The target is a ubiquinone-binding protein from Cellvibrionales, or possibly one domain of it. The site is a stretch of strands bordered by helices, where charged side chains mix with hydrophobic ones.

Target sequence: MTTSINRTALLSYSSQQMFNIVNDILSYPDYMDNCVGSEILKQNESSMVARLDLKKGFLQHSFTTHNTLQEPERIIMALEKGPFDKFKGEWVFKELDKNSCKVSLDLEFEFSSFAIGLASNQLFTSVANNLVDALTARAREVYG

Starting antibody Fv: VH: QVQLVQSGAEVKKPGSSVKVSCKASGYTFTLYKDHWVRQAPGQGLEWMGWITPSYGNTQYNEKFKGRVTITADKSTSTAYMELSSLRSEDTAVYYCARLTSYDDYWGQGTTVTVSS VL: DIQMTQSPSSLSASVGDRVTITCKASQNVGDALAWYQQKPGKAPKSLISSYPDRASGVPSRFSGSGSGTDFTLTISSLQPEDFATYFCQQNFGNIRTFGQGTKVEIK

Predicted structure:
């Protein structure tokens, strides 16, 4: 079963500011519910390979994405490794004026087996649905 | 070229504290966790904790929680590990490290000897 | 906390032998696992870093397999320079736990 998440928000932060928040993978465990770990495995100016670790109760999953960085406008996420048959995502930061932007997340995923189960799908769906809100709250904490 | 250069060996008495420095160069210090690992003579590797220099947040091995403090100075690209209430069992080589999937970089190690 | 148990604790083998070292995690660590080589007096060196992928410059005779809780390091044809102690290490949740080590000695 393929799960699709589509979220948008109009924010009083520039596209560059929100790009920086989203791309700060190492800080995710500090504020993102159920994210307990992160690692940058490789990076250069236009790409990043990053692992995220999610946990809720007994459920533990890690996955690694290859992120193509089109700073400050877009981050394209492809699956490198993880418990998915399908995983792809895209962040778009559309500048509205010099101090505001529209942030959009489009995410699509499908777990690789029924053995991973419905509870794991619900965990990832909940995390993904709350991503934009978590990043918005984080931007307020970092930028005021 | 990535380098991690640690402060020199120390001899300490039980009950005191030690603070080991780790100066990083050749990479963007704030992008990577700075890890601390120790190895007692003849023993295996023991992870102590890490710091994320961009935020100053840390995570510690529960064994050392309450005794270990890891800090970072972004302006000098230097991390520090302080271990308090030293015991003879704390005699070990202490390493700082940048641990990633491909390019692990370790400091040269700092020998800390705790003896009365 | 996640415990890592390696097997065996030591082994003796000849040049050219196939060597297998296993590591068991007490909880599912996904692919957050690495293998390290350490020679006496030296800092550890990564062999398998983004599990199961070899670290940069590591010979193809080293390979990793397994997932979740059961992992294996294989050296397909042991060479004289492979004398060392080998550690597995998990880092799920950015907490790192090393196995106790496996010492590989040439017979």
């Amino acid at each position: 079963m393929t799960t699709s998440i589509n979220r948008t928000a109009l924010l009083s932060y520039s596209s560059q500011q929100m790009f920086n928040i989203v791309n700060d993978i190492l800080s995710y465990p500090d504020y993102m519910d159920n994210c307990v770990g992160s690692e940058i495995l490789k990076q250069n100016e236009s790409s990043m390979v990053a692992r995220l670790d999610l946990k809720k109760g007994f459920l533990q999953h890690s996955f690694t994405t290859h992120n193509t960085l089109q700073e400050p406008e877009r981050i394209i996420m492809a699956l490198e490794k993880g418990p998915f048959d399908k995983f792809k995502g895209e962040w778009v930061f559309k500048e509205l004026d010099k101090n505001s932007c529209k942030v959009s997340l489009d995410l699509e995923f499908e777990f690789s087996s029924f053995a991973i189960g419905l509870a794991s799908n619900q965990l990832f769906t909940s995390v993904a649905n709350n991503l934009v809100d978590a990043l918005t709250a984080r931007a307020r904490e970092v930028y005021g | 070229q990535v380098q991690l250069v640690q402060s020199g060996a120390e001899v300490k008495k039980p009950g005191s504290s030690v603070k080991v420095s780790c100066k990083a160069s050749g990479y963007t210090f704030t992008l990577y966790k700075d890890h601390w690992v120790r190895q007692a003579p003849g023993q295996g590797l023991e992870w102590m904790g890490w710091i994320t220099p961009s935020y100053g947040n840390t995570q510690y091995n529960e064994k050392f929680k309450g005794r270990v403090t890891i800090t970072a100075d972004k302006s000098t690209s230097t991390a520090y590990m302080e271990l308090s209430s030293l015991r003879s069992e704390d005699t070990a080589v202490y390493y700082c490290a940048r641990l990633t999937s491909y390019d692990d970089y370790w400091g040269q190690g700092t020998t800390v000897t705790v003896s009365s | 906390d996640i415990q890592m148990t390696q097997s065996p604790s030591s082994l003796s083998a000849s040049v050219g032998d196939r060597v297998t070292i296993t590591c068991k995690a007490s909880q599912n660590v996904g692919d957050a696992l690495a293998w390290y080589q350490q020679k006496p007096g030296k800092a550890p060196k990564s062999l398998i870093s983004s599990y199961p992928d070899r670290a940069s410059g590591v010979p193809s005779r080293f390979s990793g397999s397994g997932s979740g809780t059961d992992f294996t390091l294989t050296i397909s044809s042991l060479q004289p320079e492979d004398f060392a102690t080998y550690f597995c290490q998990q880092n799920f949740g950015n907490i790192r736990t090393f196995g106790q080590g496996t010492k590989v000695e040439i017979k």

None of these binders has been made or tested, so every structure and outcome is a prediction. Binder residues carry H: for the heavy chain or L: for the light chain, and target residues have no prefix. Numbering runs sequentially along each chain, without an antibody scheme.

At the start, L:F92 lies against V36, D53 and Q60 to S62, the L:G93 backbone hydrogen-bonds to D53, and L:R96 forms a salt bridge with E39. H:Y55 and H:N57 hydrogen-bond to D24 and D30. Each candidate is built on the incumbent, the best design so far, and judged against it.

With D to N at position L:31, in CDR-L1, can the candidate out-bind the starting design?

Result: No, it is predicted to tie. L:D31 hydrogen-bonds to S62 through backbone and side chain, whereas asparagine only grazes S62 and K81. Those bonds and the negative charge seem dispensable here. The incumbent stays.

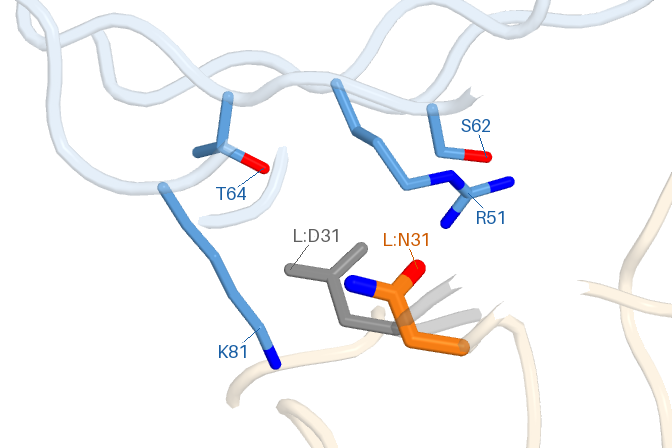
D to N at position L:31, with the old side chain gray, the new one orange, and target residues R51, S62, T64 and K81 blue. These views use one predicted model apiece and draw its polar contacts as dashes; a bond that most other predictions lack is treated as absent in the text.

After D to L at position L:31 and N to L at position L:94, in CDR-L3, does the binder hold the target more or less avidly?

Result: Far less avidly, by prediction. Leucine side chains cannot hydrogen-bond as L:D31 does with S62 and L:N94 with the S38 backbone. But the candidate has no reliable modelled placement, so contacts cannot tell us which change is responsible. The pair is dropped.

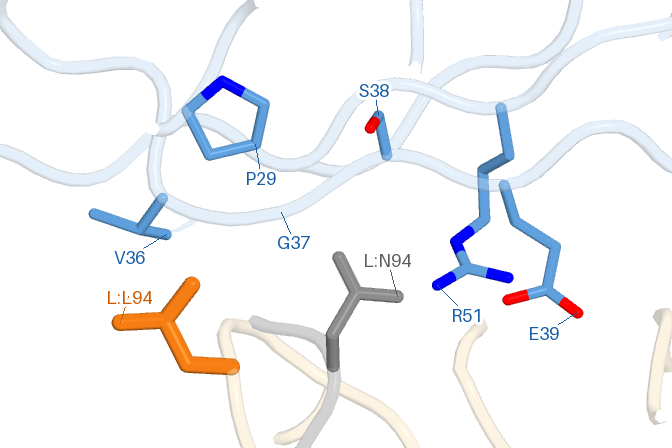
N to L at position L:94, with target residues P29, G37 and S38.

Does G to D at position L:30, in CDR-L1, make the binder stickier?

Result: No, it is predicted to be much less sticky. The glycine just brushes S62, and with aspartate the docking becomes uncertain. The loop may need glycine's small size or flexibility, though no contact establishes that. Glycine stays.

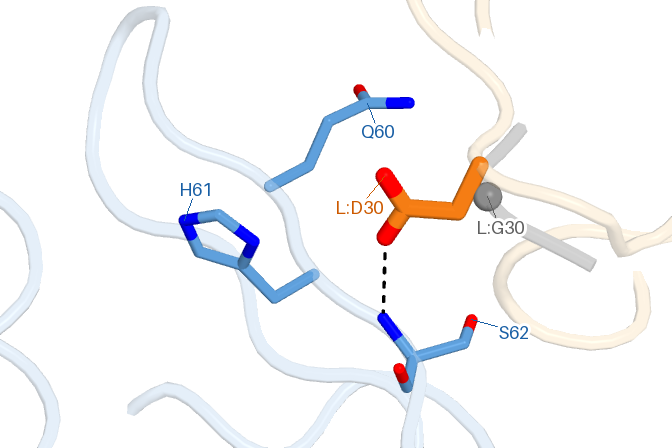
G to D at position L:30, with target residues Q60, H61 and S62.

Can a candidate with A to Q at position L:32, in CDR-L1, and N to L at position L:94 out-bind the incumbent?

Result: Yes, by a wide predicted margin. Alanine only rests on R51, while glutamine also hydrogen-bonds to it and reaches S62. L:L94 trades asparagine's contacts with G37 and S38 for nonpolar packing on P29. Elsewhere H:K33 gains a salt bridge with E39, although H:Y55 loses its bond to D24. Neither change can be credited alone, but L:L94 is evidently tolerable, which casts suspicion on L:L31 in the earlier pair. This candidate becomes the incumbent.

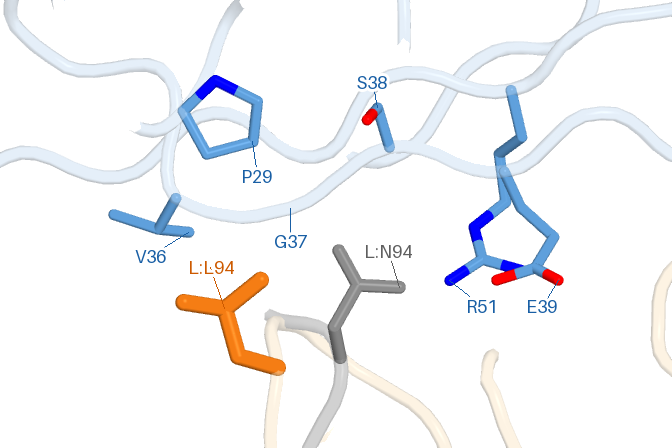
N to L at position L:94, with target residues P29, V36, G37 and S38.

After G to L at position L:93, in CDR-L3, is binding more or less avid?

Result: Much less avid, the prediction says. Leucine touches V36, but the backbone bond to D53 disappears, as does the bridge from H:K33 to E39. A side chain here probably displaces the loop, so the incumbent keeps glycine.

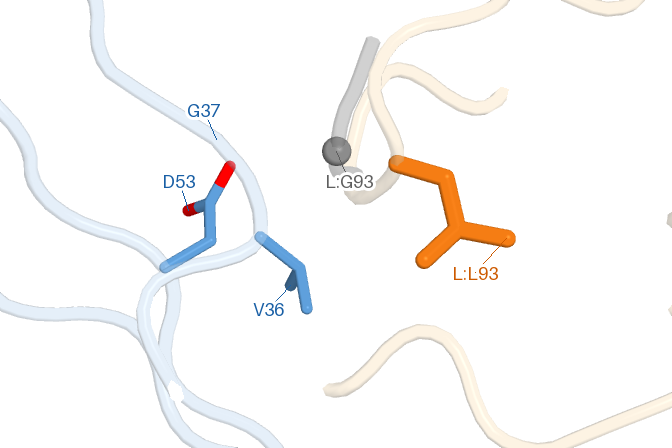
G to L at position L:93, with target residues V36, G37 and D53.

Does L to M at position L:94 make the binder stickier?

Result: No, about equally sticky as modelled. Methionine keeps the contact with P29 and adds a backbone-to-backbone hydrogen bond with V36, to no clear benefit. Either hydrophobic side chain seems to suit the proline ring. Leucine remains.

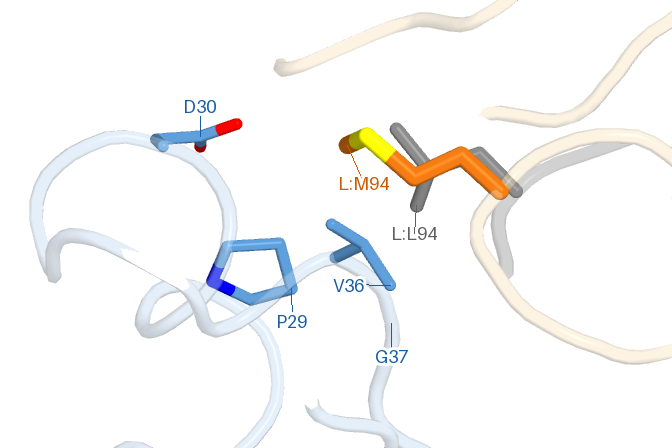
L to M at position L:94, with target residues P29 and V36.

With K to R at position H:33, in CDR-H1, can the candidate out-bind the incumbent?

Result: Yes, it is predicted to. Like lysine, arginine lies against L26, bonds to the S38 backbone and pairs with E39. It also hydrogen-bonds to the L26 backbone. Its broad guanidinium group can serve several acceptors at once, which plausibly explains the gain. The change is carried forward.

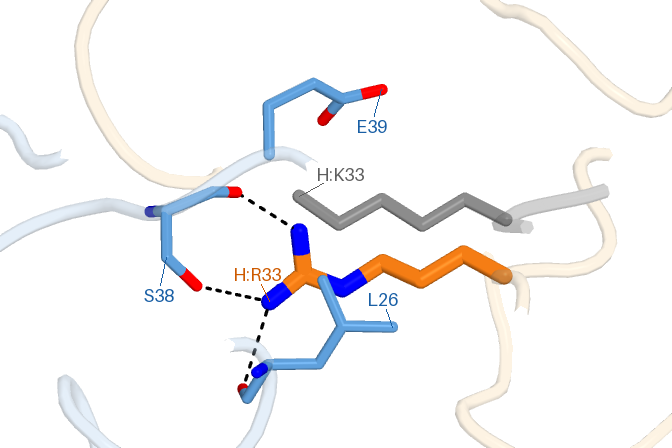
K to R at position H:33, with target residues L26, S38 and E39.

After Y to W at position H:55, in CDR-H2, with G to Y at position L:93 and R to D at position L:96, both in CDR-L3, is the target held more or less avidly?

Result: Far less avidly, as computed. Tryptophan keeps tyrosine's contact with V142 and adds a bond to D24. However, L:Y93 leans on K55 instead of bonding to D53, and L:D96 finds no stable partner. Both salt bridges to E39 vanish, from L:96 and H:33. The light-chain changes look the likelier cause, though neither is isolated. Nothing is kept.

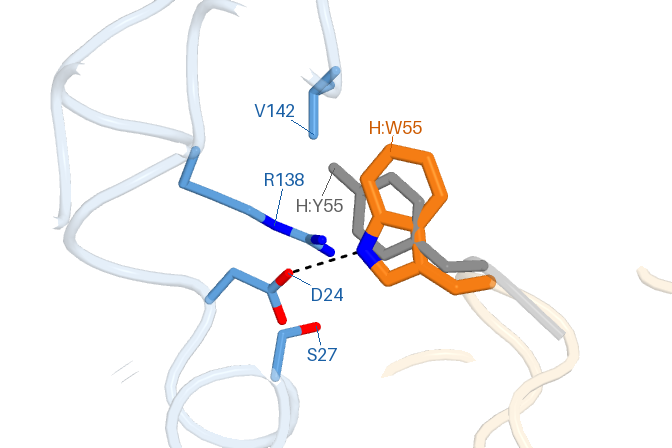
Y to W at position H:55, with target residues D24, S27, R138 and V142.

Do Y to W at position H:32, in CDR-H1, and F to D at position L:92, in CDR-L3, make the binder stickier?

Result: No, far less sticky in the prediction. Tryptophan extends tyrosine's contact with Q43 to I40 and K42. Aspartate, though, gives up the ring's packing across V36, D53, K55 and Q60, and puts a negative charge near D53. H:R33 also loses its bridge to E39. These losses probably outweigh the added contacts, and the incumbent stands.

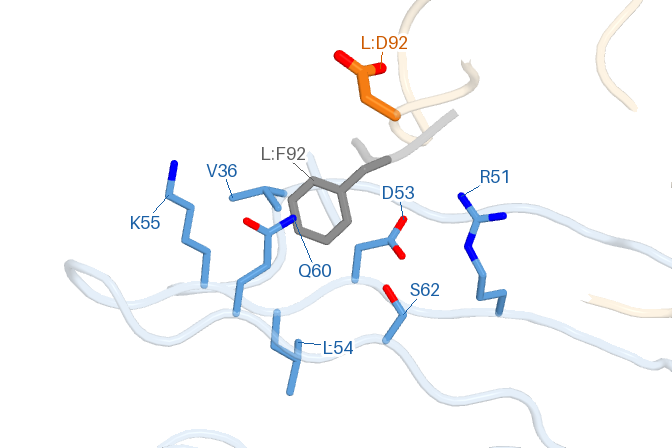
F to D at position L:92, with target residues V36, D53, K55 and Q60.

Can Y to S at position H:55, with L to F at position H:99 in CDR-H3, beat the incumbent?

Result: No, predicted binding is about level. Serine lets go of V142, and phenylalanine, like leucine before it, hardly reaches E39. The V142 contact appears to matter little, unless the changes offset each other. Neither is adopted.

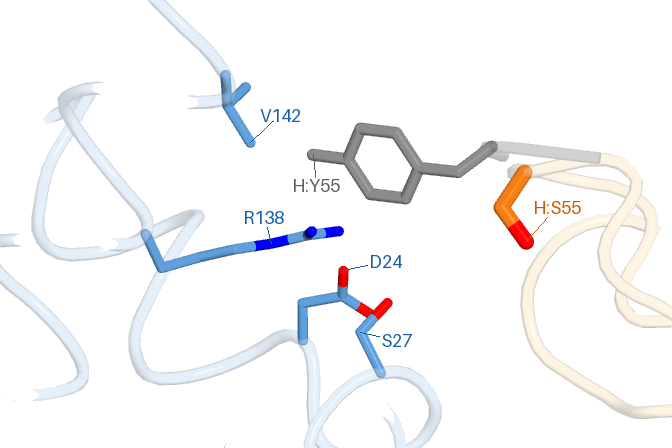
Y to S at position H:55, with target residues D24 and V142.

After R to P at position H:33 and T to V at position H:100, in CDR-H3, is binding more or less avid?

Result: Less avid, the modelling suggests. Valine sits against L41 much as threonine does. Proline offers neither arginine's charge nor its hydrogen-bond donors, so it loses E39 and S38 and only skims L26. That is the likelier cost, and both changes are discarded.

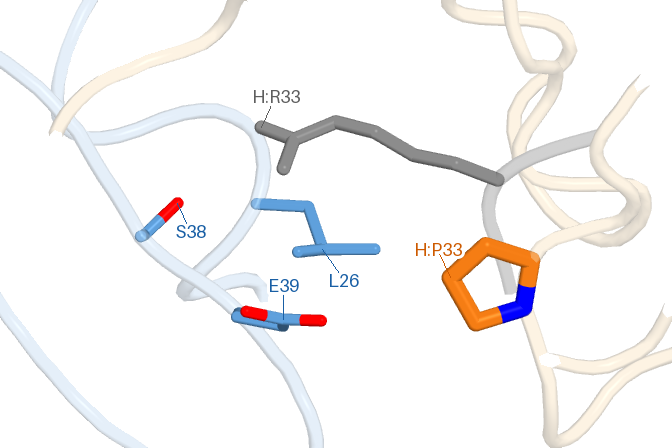
R to P at position H:33, with target residues L26, S38 and E39.

Do Y to L at position L:51, in CDR-L2, and G to P at position L:93 make the binder stickier?

Result: No, it is expected to be much less sticky. L:Y51 lies on E80 and K81 and hydrogen-bonds to E80, whereas leucine makes only a backbone bond to K81. Proline meets V36 but, like the earlier replacements of L:G93, loses D53. Either change could contribute, and the incumbent holds.

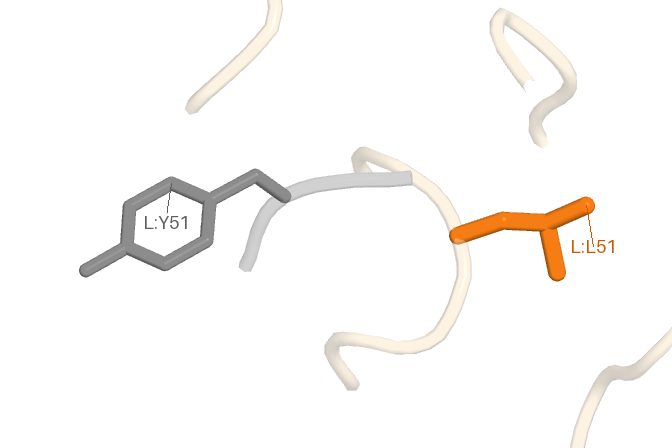
Y to L at position L:51, with the old binder laid onto the new pose and no target residue near enough to draw.

With S to G at position L:50, in CDR-L2, and R to Y at position L:96, can the candidate out-bind the incumbent?

Result: No, it is predicted to fall short. Glycine loses serine's hydrogen bonds to K81, and neutral tyrosine cannot replace the salt bridge to E39. H:R33 loses its bridge too. H:S101 gains hydrogen bonds to E39, but these apparently do not compensate. Both changes are set aside.

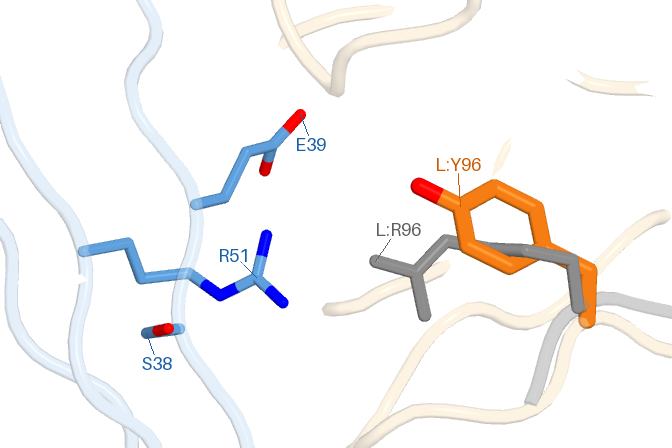
R to Y at position L:96, with target residues S38, E39 and R51.

After T to Y at position H:52 and N to K at position H:57, both in CDR-H2, plus Q to Y at position L:32, is the target bound more or less avidly?

Result: More avidly, by prediction. H:Y52 keeps threonine's contact with L26 and also reaches D24, packing and hydrogen-bonding there. H:K57 rests against D30 where asparagine makes a hydrogen bond; the charges are complementary, though no salt bridge appears. L:Y32 covers R51 and S62 without glutamine's hydrogen bond. Broader aromatic surfaces may help, but the credit cannot be divided. All three enter the incumbent.

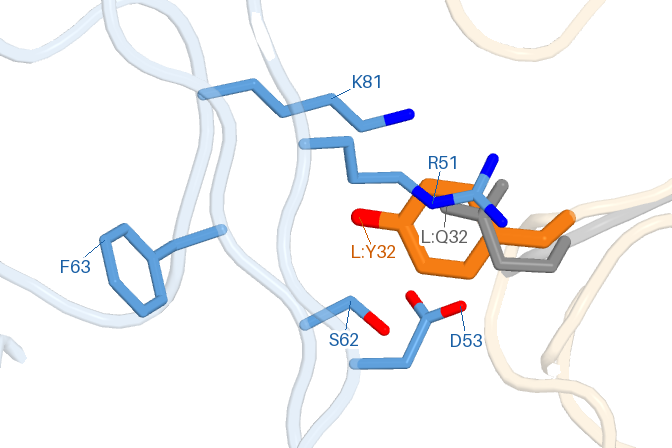
Q to Y at position L:32, with target residues R51, D53 and S62.

Does D to S at position L:31 make the binder stickier?

Result: No, its computed stickiness is about the same. In this incumbent L:D31 forms a salt bridge with K81, and serine substitutes a hydrogen bond. As with asparagine, a small neutral polar residue seems sufficient. Aspartate stays.

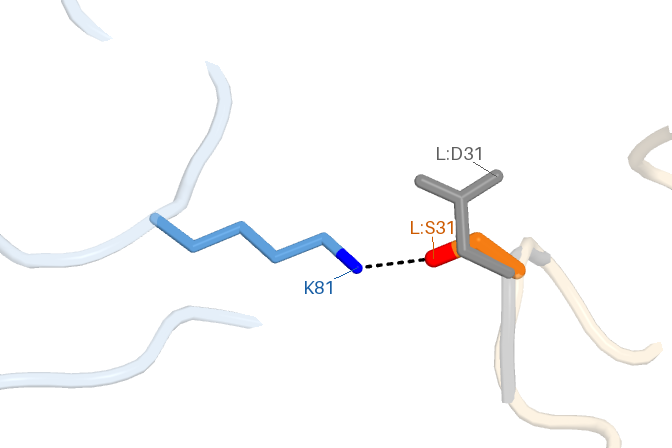
D to S at position L:31, with target residue K81.

Can a candidate with S to R at position H:101, in CDR-H3, D to E at position L:31 and F to E at position L:92 out-bind the incumbent?

Result: No, it is predicted to fall far short. The original residues supply a hydrogen bond to E39, a bridge to K81, and packing on V36, D53 and Q60, respectively. The candidate cannot be placed reliably, so its contacts are unknown. An acid at L:92 is again a suspect, and the incumbent is unchanged.

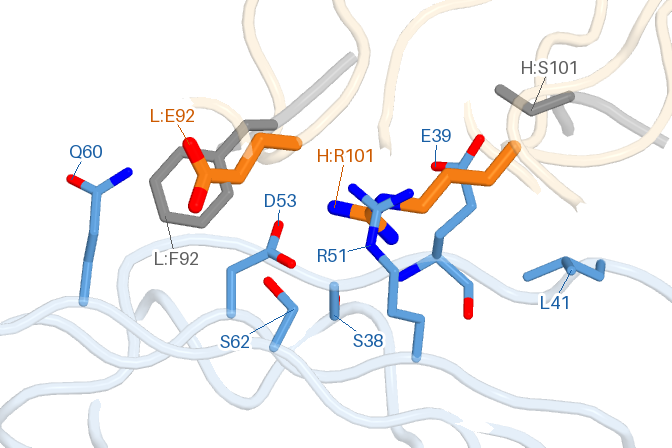
F to E at position L:92 and S to R at position H:101, laid onto the earlier design's pose, with target residues E39, L41, D53 and Q60.

The best design overall carries H:R33, H:Y52, H:K57, L:Y32 and L:L94. It is predicted to bind far better than the start, with a confidently modelled interface.

Final sequence: VH: QVQLVQSGAEVKKPGSSVKVSCKASGYTFTLYRDHWVRQAPGQGLEWMGWIYPSYGKTQYNEKFKGRVTITADKSTSTAYMELSSLRSEDTAVYYCARLTSYDDYWGQGTTVTVSS VL: DIQMTQSPSSLSASVGDRVTITCKASQNVGDYLAWYQQKPGKAPKSLISSYPDRASGVPSRFSGSGSGTDFTLTISSLQPEDFATYFCQQNFGLIRTFGQGTKVEIK

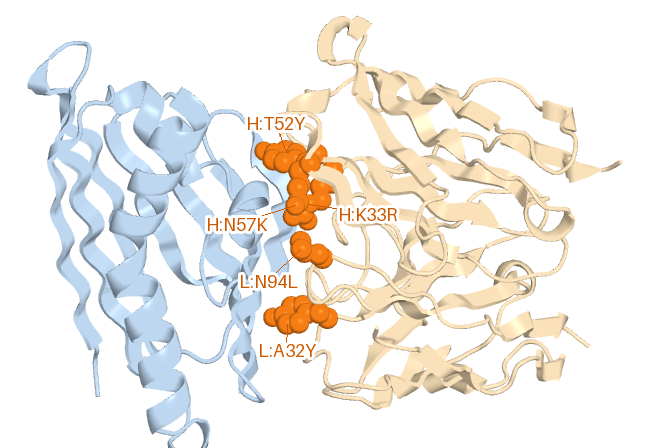
The whole final complex, with the target pale blue, the binder pale orange, and side chains that differ from the start as orange spheres.

So what does this target want? Around E39, the predictions favor positive charge at H:33 and L:96, with arginine preferred to lysine at H:33. Every candidate seen to lose a salt bridge there fares worse, although each has other losses too. Beside V36 and D53, they favor an aromatic ring at L:92 and glycine at L:93, followed by leucine or methionine at L:94 against P29.

They also favor, as a set, tyrosine at L:32 over R51, tyrosine at H:52 over D24 and L26, and lysine at H:57 beside D30. L:Y51 and CDR-H3 complete the interface around L41. There appears to be latitude at H:55, and among small polar residues at L:31.

The predictions argue most directly against aspartate at L:30 and a bulky side chain at L:93. On the weaker evidence of combined changes, they also discourage leucine at L:31, acids at L:92, and removing either arginine that faces E39.